Nanobody variants against a bacterial L-dopachrome isomerase

The nanobody covered a surface of bacterial L-dopachrome isomerase made mostly of loops, with a short stretch of helix and a little strand. The patch took in both ends of the target chain and mixed aromatic side chains with positively charged ones. All structures were computed, and every judgment about binding came from a prediction of the interface, not a measurement.

Target sequence: MPMLNLKCTKEIPAELLPELSGLIAGGIGKPEQYVMVVAEKATIMMAGIEGDAAFAEVKSLGGLNAAVNRSISENLCELLHMKLDIPPERIYINFESLERDHWGWNGSTFS

Starting nanobody: EVQLVESGGGLVQAGGSLRLSCVASGIDYDLNAMAWYRQPPGNERDWVATIMLDVTHYADSVKGRFTVSRDNAKNTLYLQMNSLEPEDTATYYCWDIIDDIWGQGTLVTVSS

Backbone model:
Amino acid sequence: MPMLNLKCTKEIPAELLPELSGLIAGGIGKPEQYVMVVAEKATIMMAGIEGDAAFAEVKSLGGLNAAVNRSISENLCELLHMKLDIPPERIYINFESLERDHWGWNGSTFS
Amino acid sequence: EVQLVESGGGLVQAGGSLRLSCVASGIDYDLNAMAWYRQPPGNERDWVATIMLDVTHYADSVKGRFTVSRDNAKNTLYLQMNSLEPEDTATYYCWDIIDDIWGQGTLVTVSS
């Protein structure tokens, strides 16, 4: 049950959403059918400077660890750089593993 | 330590039925996010069915023939397989999606 929440200074083109979804599914090792990607345009200041930047949150019920997180950071930064020209040094990514009783879906939790 | 053990496989004639079981041990949670996969001889592992809470999904090749269910009181996941075909021949695995735990598999052979 992975999720990517992406805020970006550039509009996220519709064709990029499938690439983001596949990147998260493959990186975490879970079926893509349970992946959610949220993308929205935002104004971002980093280091006191407005400009091209992104902020991502990767949350999952299982599948996150140091090696997985580093791999996702590398691949997500490369994708945003190549497709949107966002410098990797202006991308922050938070990773959060959630417990079963802290992940709601379909009117319940996974406890 | 969490372990998954499949059983109920065997040799069956085409058109027959089998019920597979997957018993989980060492868990302190309900089996709320589970899947069945199968590996045909000499092939890669293919998705068969998923159960998440009360919602089920099936691969197109098994829809209407296979039913996934569970009994949380027994820590057991089931796969009811009806109208079996020779192409259903595979080793069947249960998978705990959240903890990424696989069983050892149970072999199903469907003869024509």

Numbering runs sequentially along each chain, and residues belong to the binder unless marked as the target's. At the start, CDR2 lay against target Y34, W105 and F110, CDR1 reached target R100, F110 and S111, and CDR3 ran between target K30 and R100.

1. With Y to H at position 29 and W to L at position 95, the binder was expected to bind about as tightly as before. H29 kept the tyrosine's packing against target R100 and added a hydrogen bond, while L95 lost the tryptophan's contact with target P31. Gain and loss may have cancelled, and the starting design remained the running best.

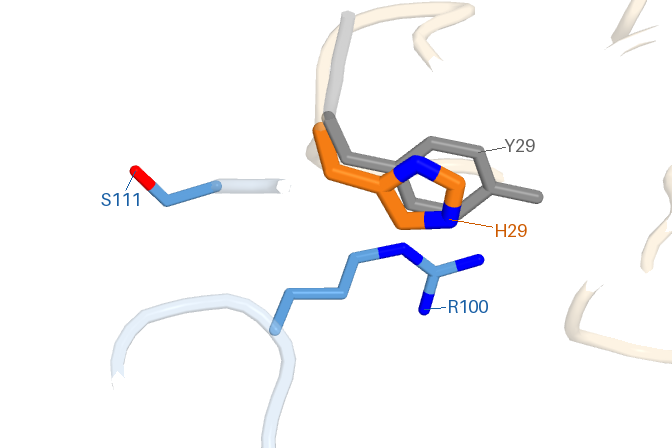
Y to H at position 29 near target R100 and S111, with the old side chain gray, the new one orange and target residues blue. In every panel, a dashed line is a polar contact in that particular model; the text goes by what most predictions agree on, which may be fewer bonds.

2. Y to D at position 29 and N to L at position 32 seemed to leave predicted affinity about where it was. D29 formed a salt bridge with target R100, but D96 lost its own. L32 traded a hydrogen bond to the backbone of target S111 for packing against target F110 and S111. Neither substitution was kept.

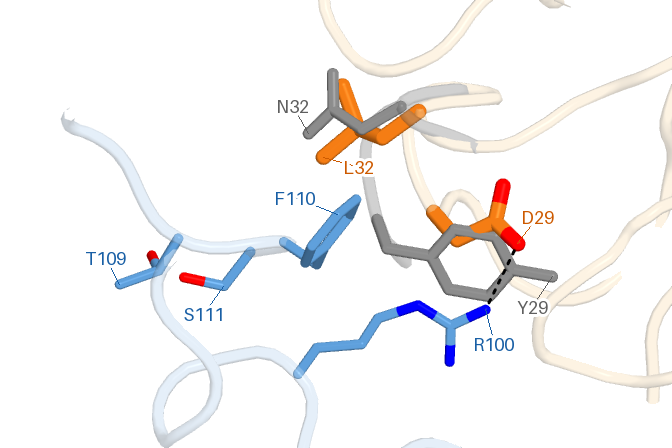
N to L at position 32 and Y to D at position 29, with target R100, F110 and S111.

3. Together, V to F at position 55, I to L at position 97 and I to M at position 98 sharply reduced predicted binding. V55 had rested on target W105, both isoleucines had made backbone hydrogen bonds to target K30, and I98 had nestled among target M1, L61, R100 and F110. The new shapes may have fitted poorly, but the variant could not be placed reliably and was dropped.

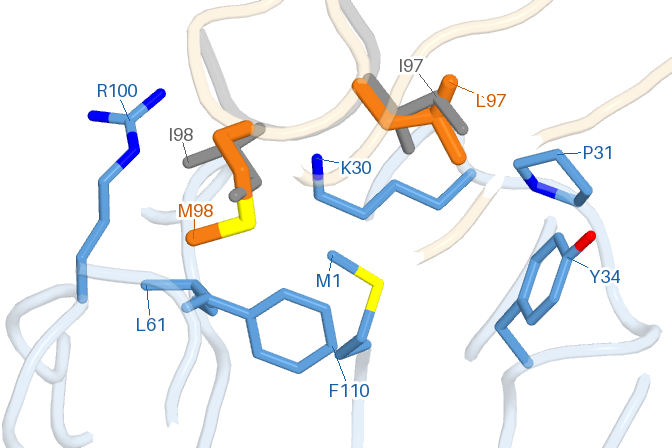
I to L at position 97 and I to M at position 98, overlaid on the earlier pose near target M1, K30 and L61.

4. W to Y at position 95: predicted binding improved over the running best. Tyrosine kept the contact with target P31. Meanwhile, framework Y37 gained a hydrogen bond to target Q33, W47 settled against that glutamine, and I97 reached target Y34, although D96 lost its salt bridge. The smaller ring perhaps let the framework sit closer. This variant became the running best.

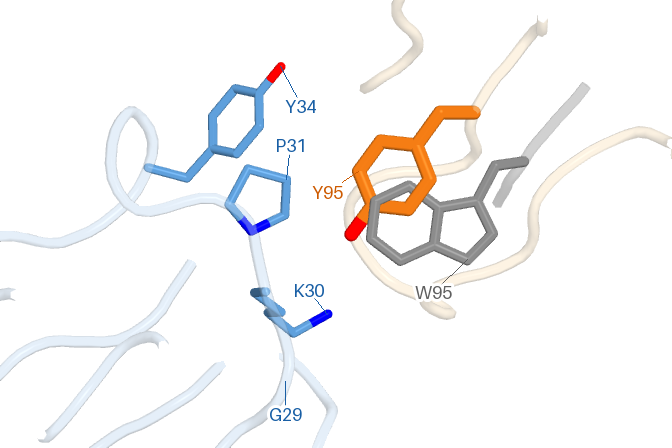
W to Y at position 95, with target K30, P31 and Y34.

5. With M to V at position 52, the binder was expected to bind less tightly. Valine still touched target M1, W105 and F110, and even added target Y34. Elsewhere, D30 gained a salt bridge to target R100, but Y29 left that arginine and both N32 and Y37 lost hydrogen bonds. The short, branched side chain may have shifted the binder's seating, and methionine stayed.

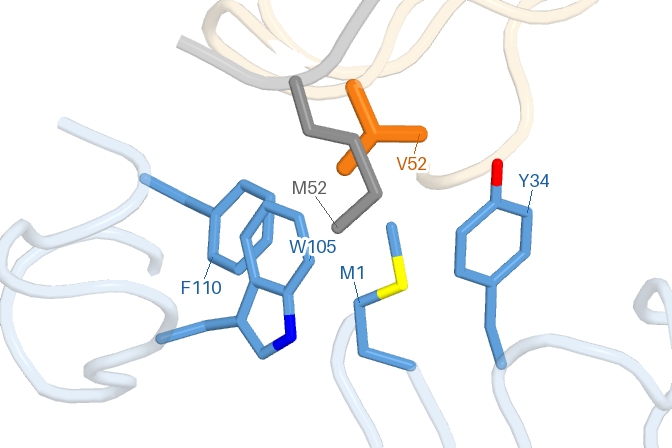
M to V at position 52, among target M1, Y34, W105 and F110.

6. A to G at position 33 and L to I at position 53 appeared to leave computed affinity lower. Glycine lacked the methyl group that had touched target F110, whereas I53 kept leucine's contacts with target W105 and F110 and added target S108. Lost packing or a looser backbone at position 33 was a plausible cause, though not isolated. The pair was set aside.

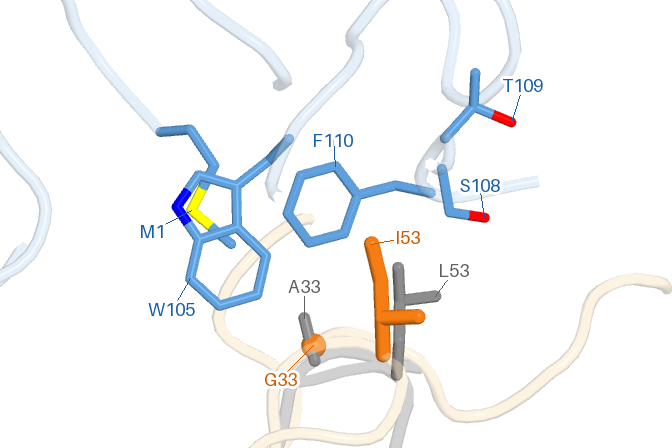
L to I at position 53 and A to G at position 33, with target W105, S108 and F110.

7. In this binder, D to K at position 99 greatly reduced predicted binding. Aspartate had formed a salt bridge with target R100, so lysine probably brought like charges together. No dependable pose emerged to confirm this, and the running best stood.

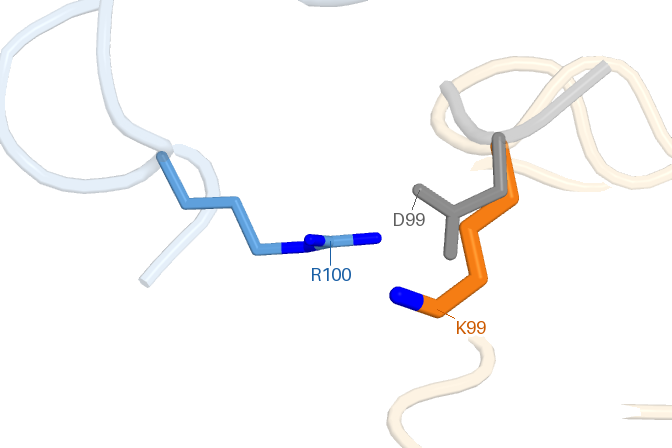
D to K at position 99, overlaid on the earlier pose beside target R100.

8. L to I at position 53, T to P at position 56 and D to I at position 99: modelled binding improved over the running best. I53 again added target S108, while position 56 made no lasting contact before or after. I99 gave up the salt bridge and only grazed target K30 and R100, and I98 left target F110, but the binder's D100 now paired with target K30. The old bridge was thus dispensable here, suggesting that lysine's charge had been the trouble in variant 7. All three substitutions were carried forward, their separate effects unknown.

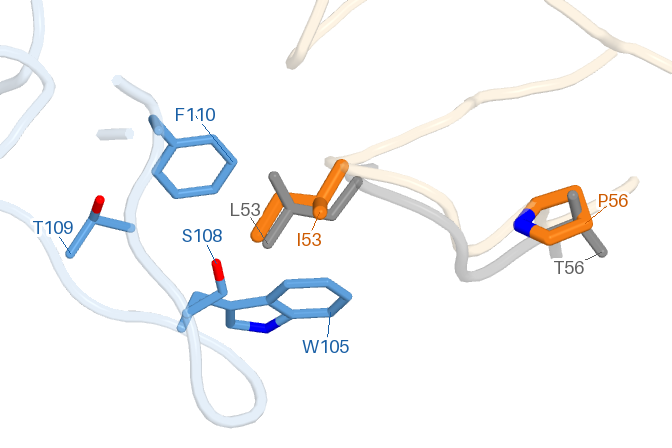
L to I at position 53 and T to P at position 56, with target W105, S108 and F110.

9. With M to V at position 52 in this new background, the binder was again expected to bind less tightly. Both side chains touched target M1, Y34, W105 and F110. Despite some gains elsewhere, Y37 and W47 let go of target Q33, and T50 lost a hydrogen bond to target Y34. Methionine was retained, its length and flexibility apparently better suited to this aromatic patch.

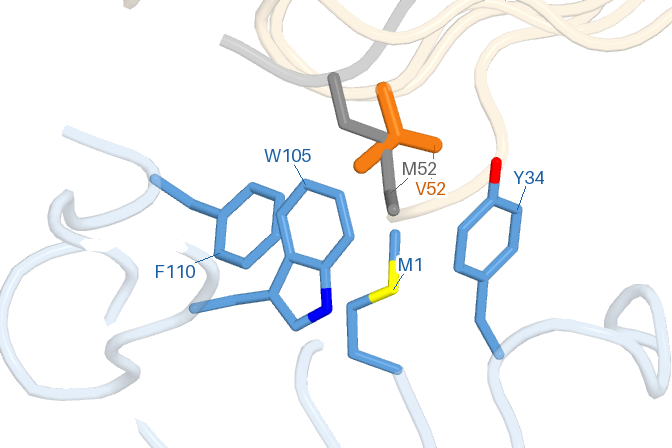
M to V at position 52, beside target M1, Y34, W105 and F110.

10. T to N at position 50 and H to D at position 57 seemed to leave predicted affinity higher. Like threonine, N50 lay against target Y34 and hydrogen-bonded to it, while D57 lost histidine's glancing contact with target W105. These local changes explained little, though N32 gained a hydrogen bond to the backbone of target F110 and I53 reached target T109. Both substitutions entered the running best.

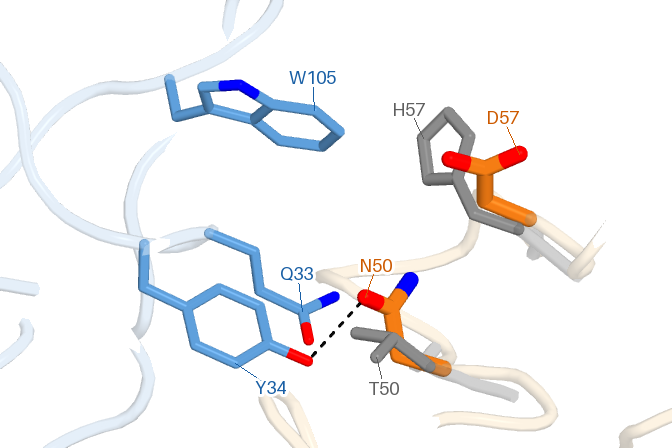
T to N at position 50 and H to D at position 57, with target Q33, Y34 and W105.

11. In this binder, N to T at position 32 and D to W at position 100 strongly reduced computed binding. T32 still held target F110 but exchanged the hydrogen bond to target S111 for one to target R100. W100 spread over target I28, K30, G62 and G63 at the cost of the salt bridge. The extra packing apparently could not replace those polar contacts, and the variant was dropped.

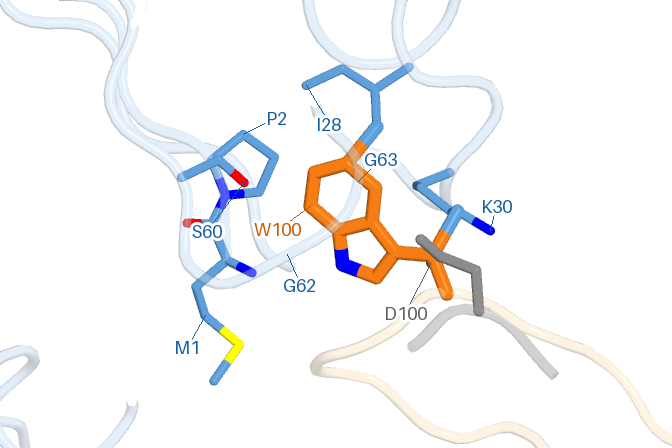
D to W at position 100, with target I28, K30, G62 and G63.

12. Y to S at position 29, M to D at position 52 and D to E at position 100: predicted binding deteriorated severely versus the running best. The original residues had met target R100, the aromatic patch and target K30, respectively. Burying a charge at position 52 seemed the likeliest problem, but there was no trustworthy pose to inspect. None was kept.

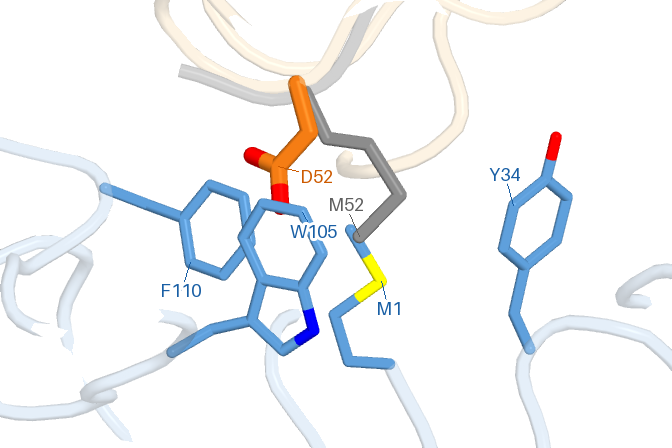
M to D at position 52, overlaid on the earlier pose among target M1, Y34, W105 and F110.

13. With Y to S at position 29 alone, the binder was expected to bind about as tightly. Serine only brushed target R100, so the ring's packing there seemed to contribute little. That pointed to the other two substitutions as the source of the loss in variant 12. Tyrosine stayed.

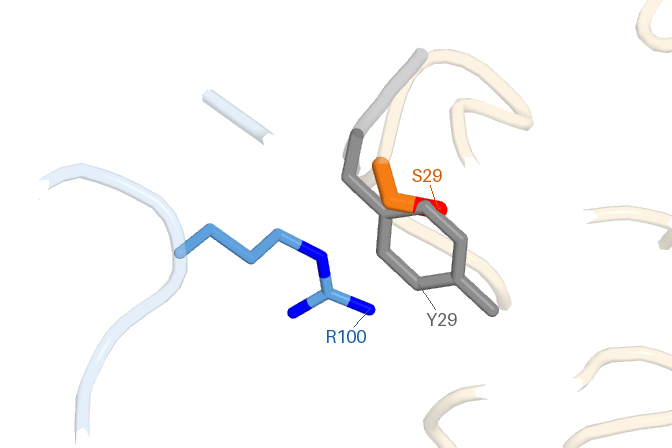
Y to S at position 29, beside target R100.

14. Y to F at position 95 and I to E at position 97 appeared to leave modelled affinity lower. F95 no longer held target P31. E97 kept the backbone bond to target K30 and gained a hydrogen bond to target Y34, but lost target M1. The framework contacts with target Q33 also went. Either the missing hydroxyl or the new charge could have been responsible, and neither substitution was kept.

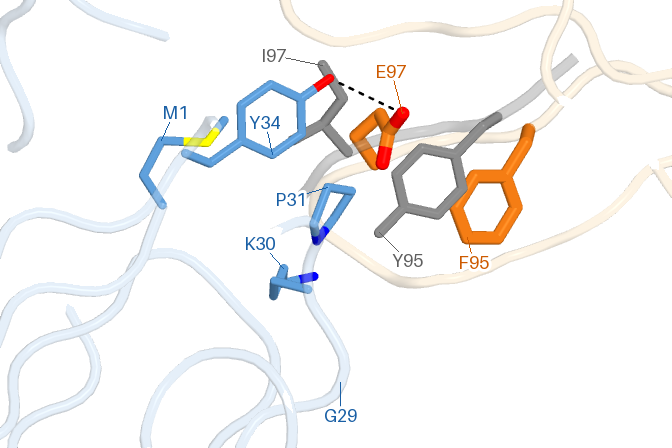
I to E at position 97 and Y to F at position 95, with target M1, K30, P31 and Y34.

15. In combination, Y to A at position 29, A to V at position 35 and D to Y at position 100 greatly reduced predicted binding. A29 lost target R100, and position 35 still only skimmed target Y34. Y100 hydrogen-bonded to the backbone of target I28 and lay against target G29, K30 and G63, while Y37, Y95 and I97 each lost a contact. As in variant 11, a ring had replaced the aspartate paired with target K30, hinting that the charge mattered. The running best was unchanged.

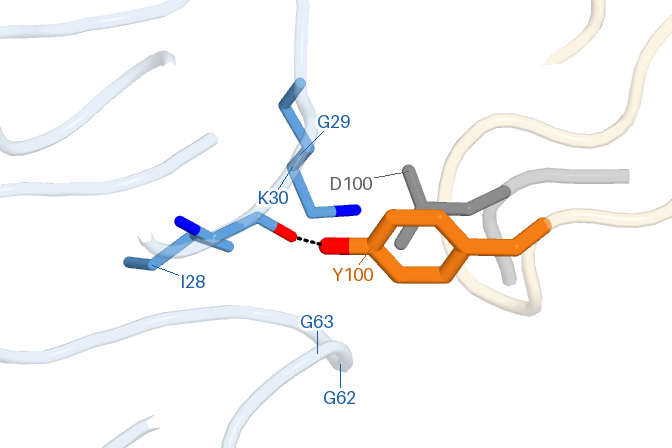
D to Y at position 100, with target I28, G29, K30 and G63.

16. D to Q at position 30 and N to I at position 50: computed binding deteriorated sharply versus the running best. Q30 traded a marginal contact with target R100 for packing against target S111. I50 still touched target Y34 but could not hydrogen-bond to it, and the framework again released target Q33. Losing a polar partner for that tyrosine may have been costly, though the two effects were not separated. The variant was dropped.

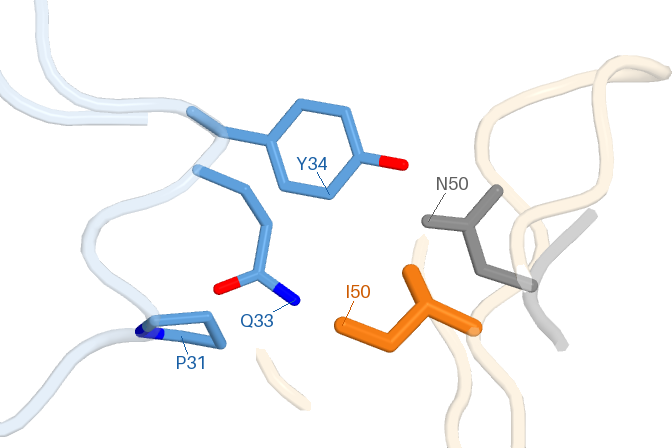
N to I at position 50, with target P31, Q33 and Y34.

The best design overall was variant 10, predicted to bind far better than the start, with a confidently modelled interface. It carried the new residues N50, I53, P56, D57, Y95 and I99.

Final nanobody: EVQLVESGGGLVQAGGSLRLSCVASGIDYDLNAMAWYRQPPGNERDWVANIMIDVPDYADSVKGRFTVSRDNAKNTLYLQMNSLEPEDTATYYCYDIIIDIWGQGTLVTVSS

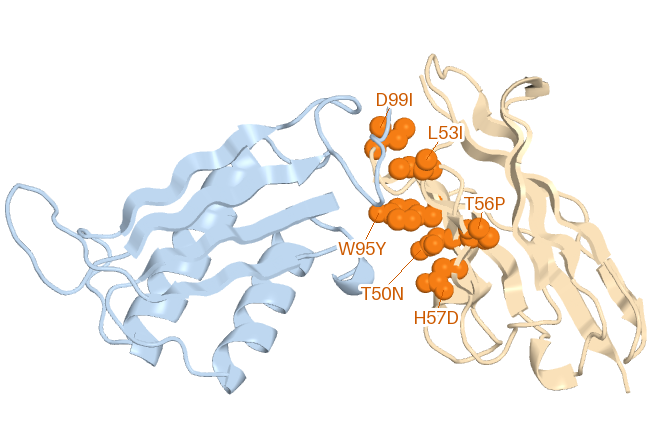
The final complex, with the target pale blue, the binder pale orange and side chains that differ from the start as orange spheres.

For this target, the predictions favored a hydrophobic core with well-placed polar partners around it. Target W105 and F110 suited nonpolar cover from A33, M52, I53 and V55, with methionine twice preferred to valine at position 52. Against target P31, tyrosine at position 95 beat tryptophan and came with Y37 and W47 contacts to target Q33. I97 and I98 supplied aliphatic packing and backbone bonds to target K30. On the less direct evidence of combined substitutions, the predictions also favored N32 at the target's C-terminal backbone, a hydrogen-bonding side chain at position 50 for target Y34, and aspartate at position 100 for target K30. Position 29 was tolerant. The clearest things to avoid were lysine at position 99 and valine at position 52, and probably also a charge at position 52, glycine at position 33 and an aromatic ring at position 100.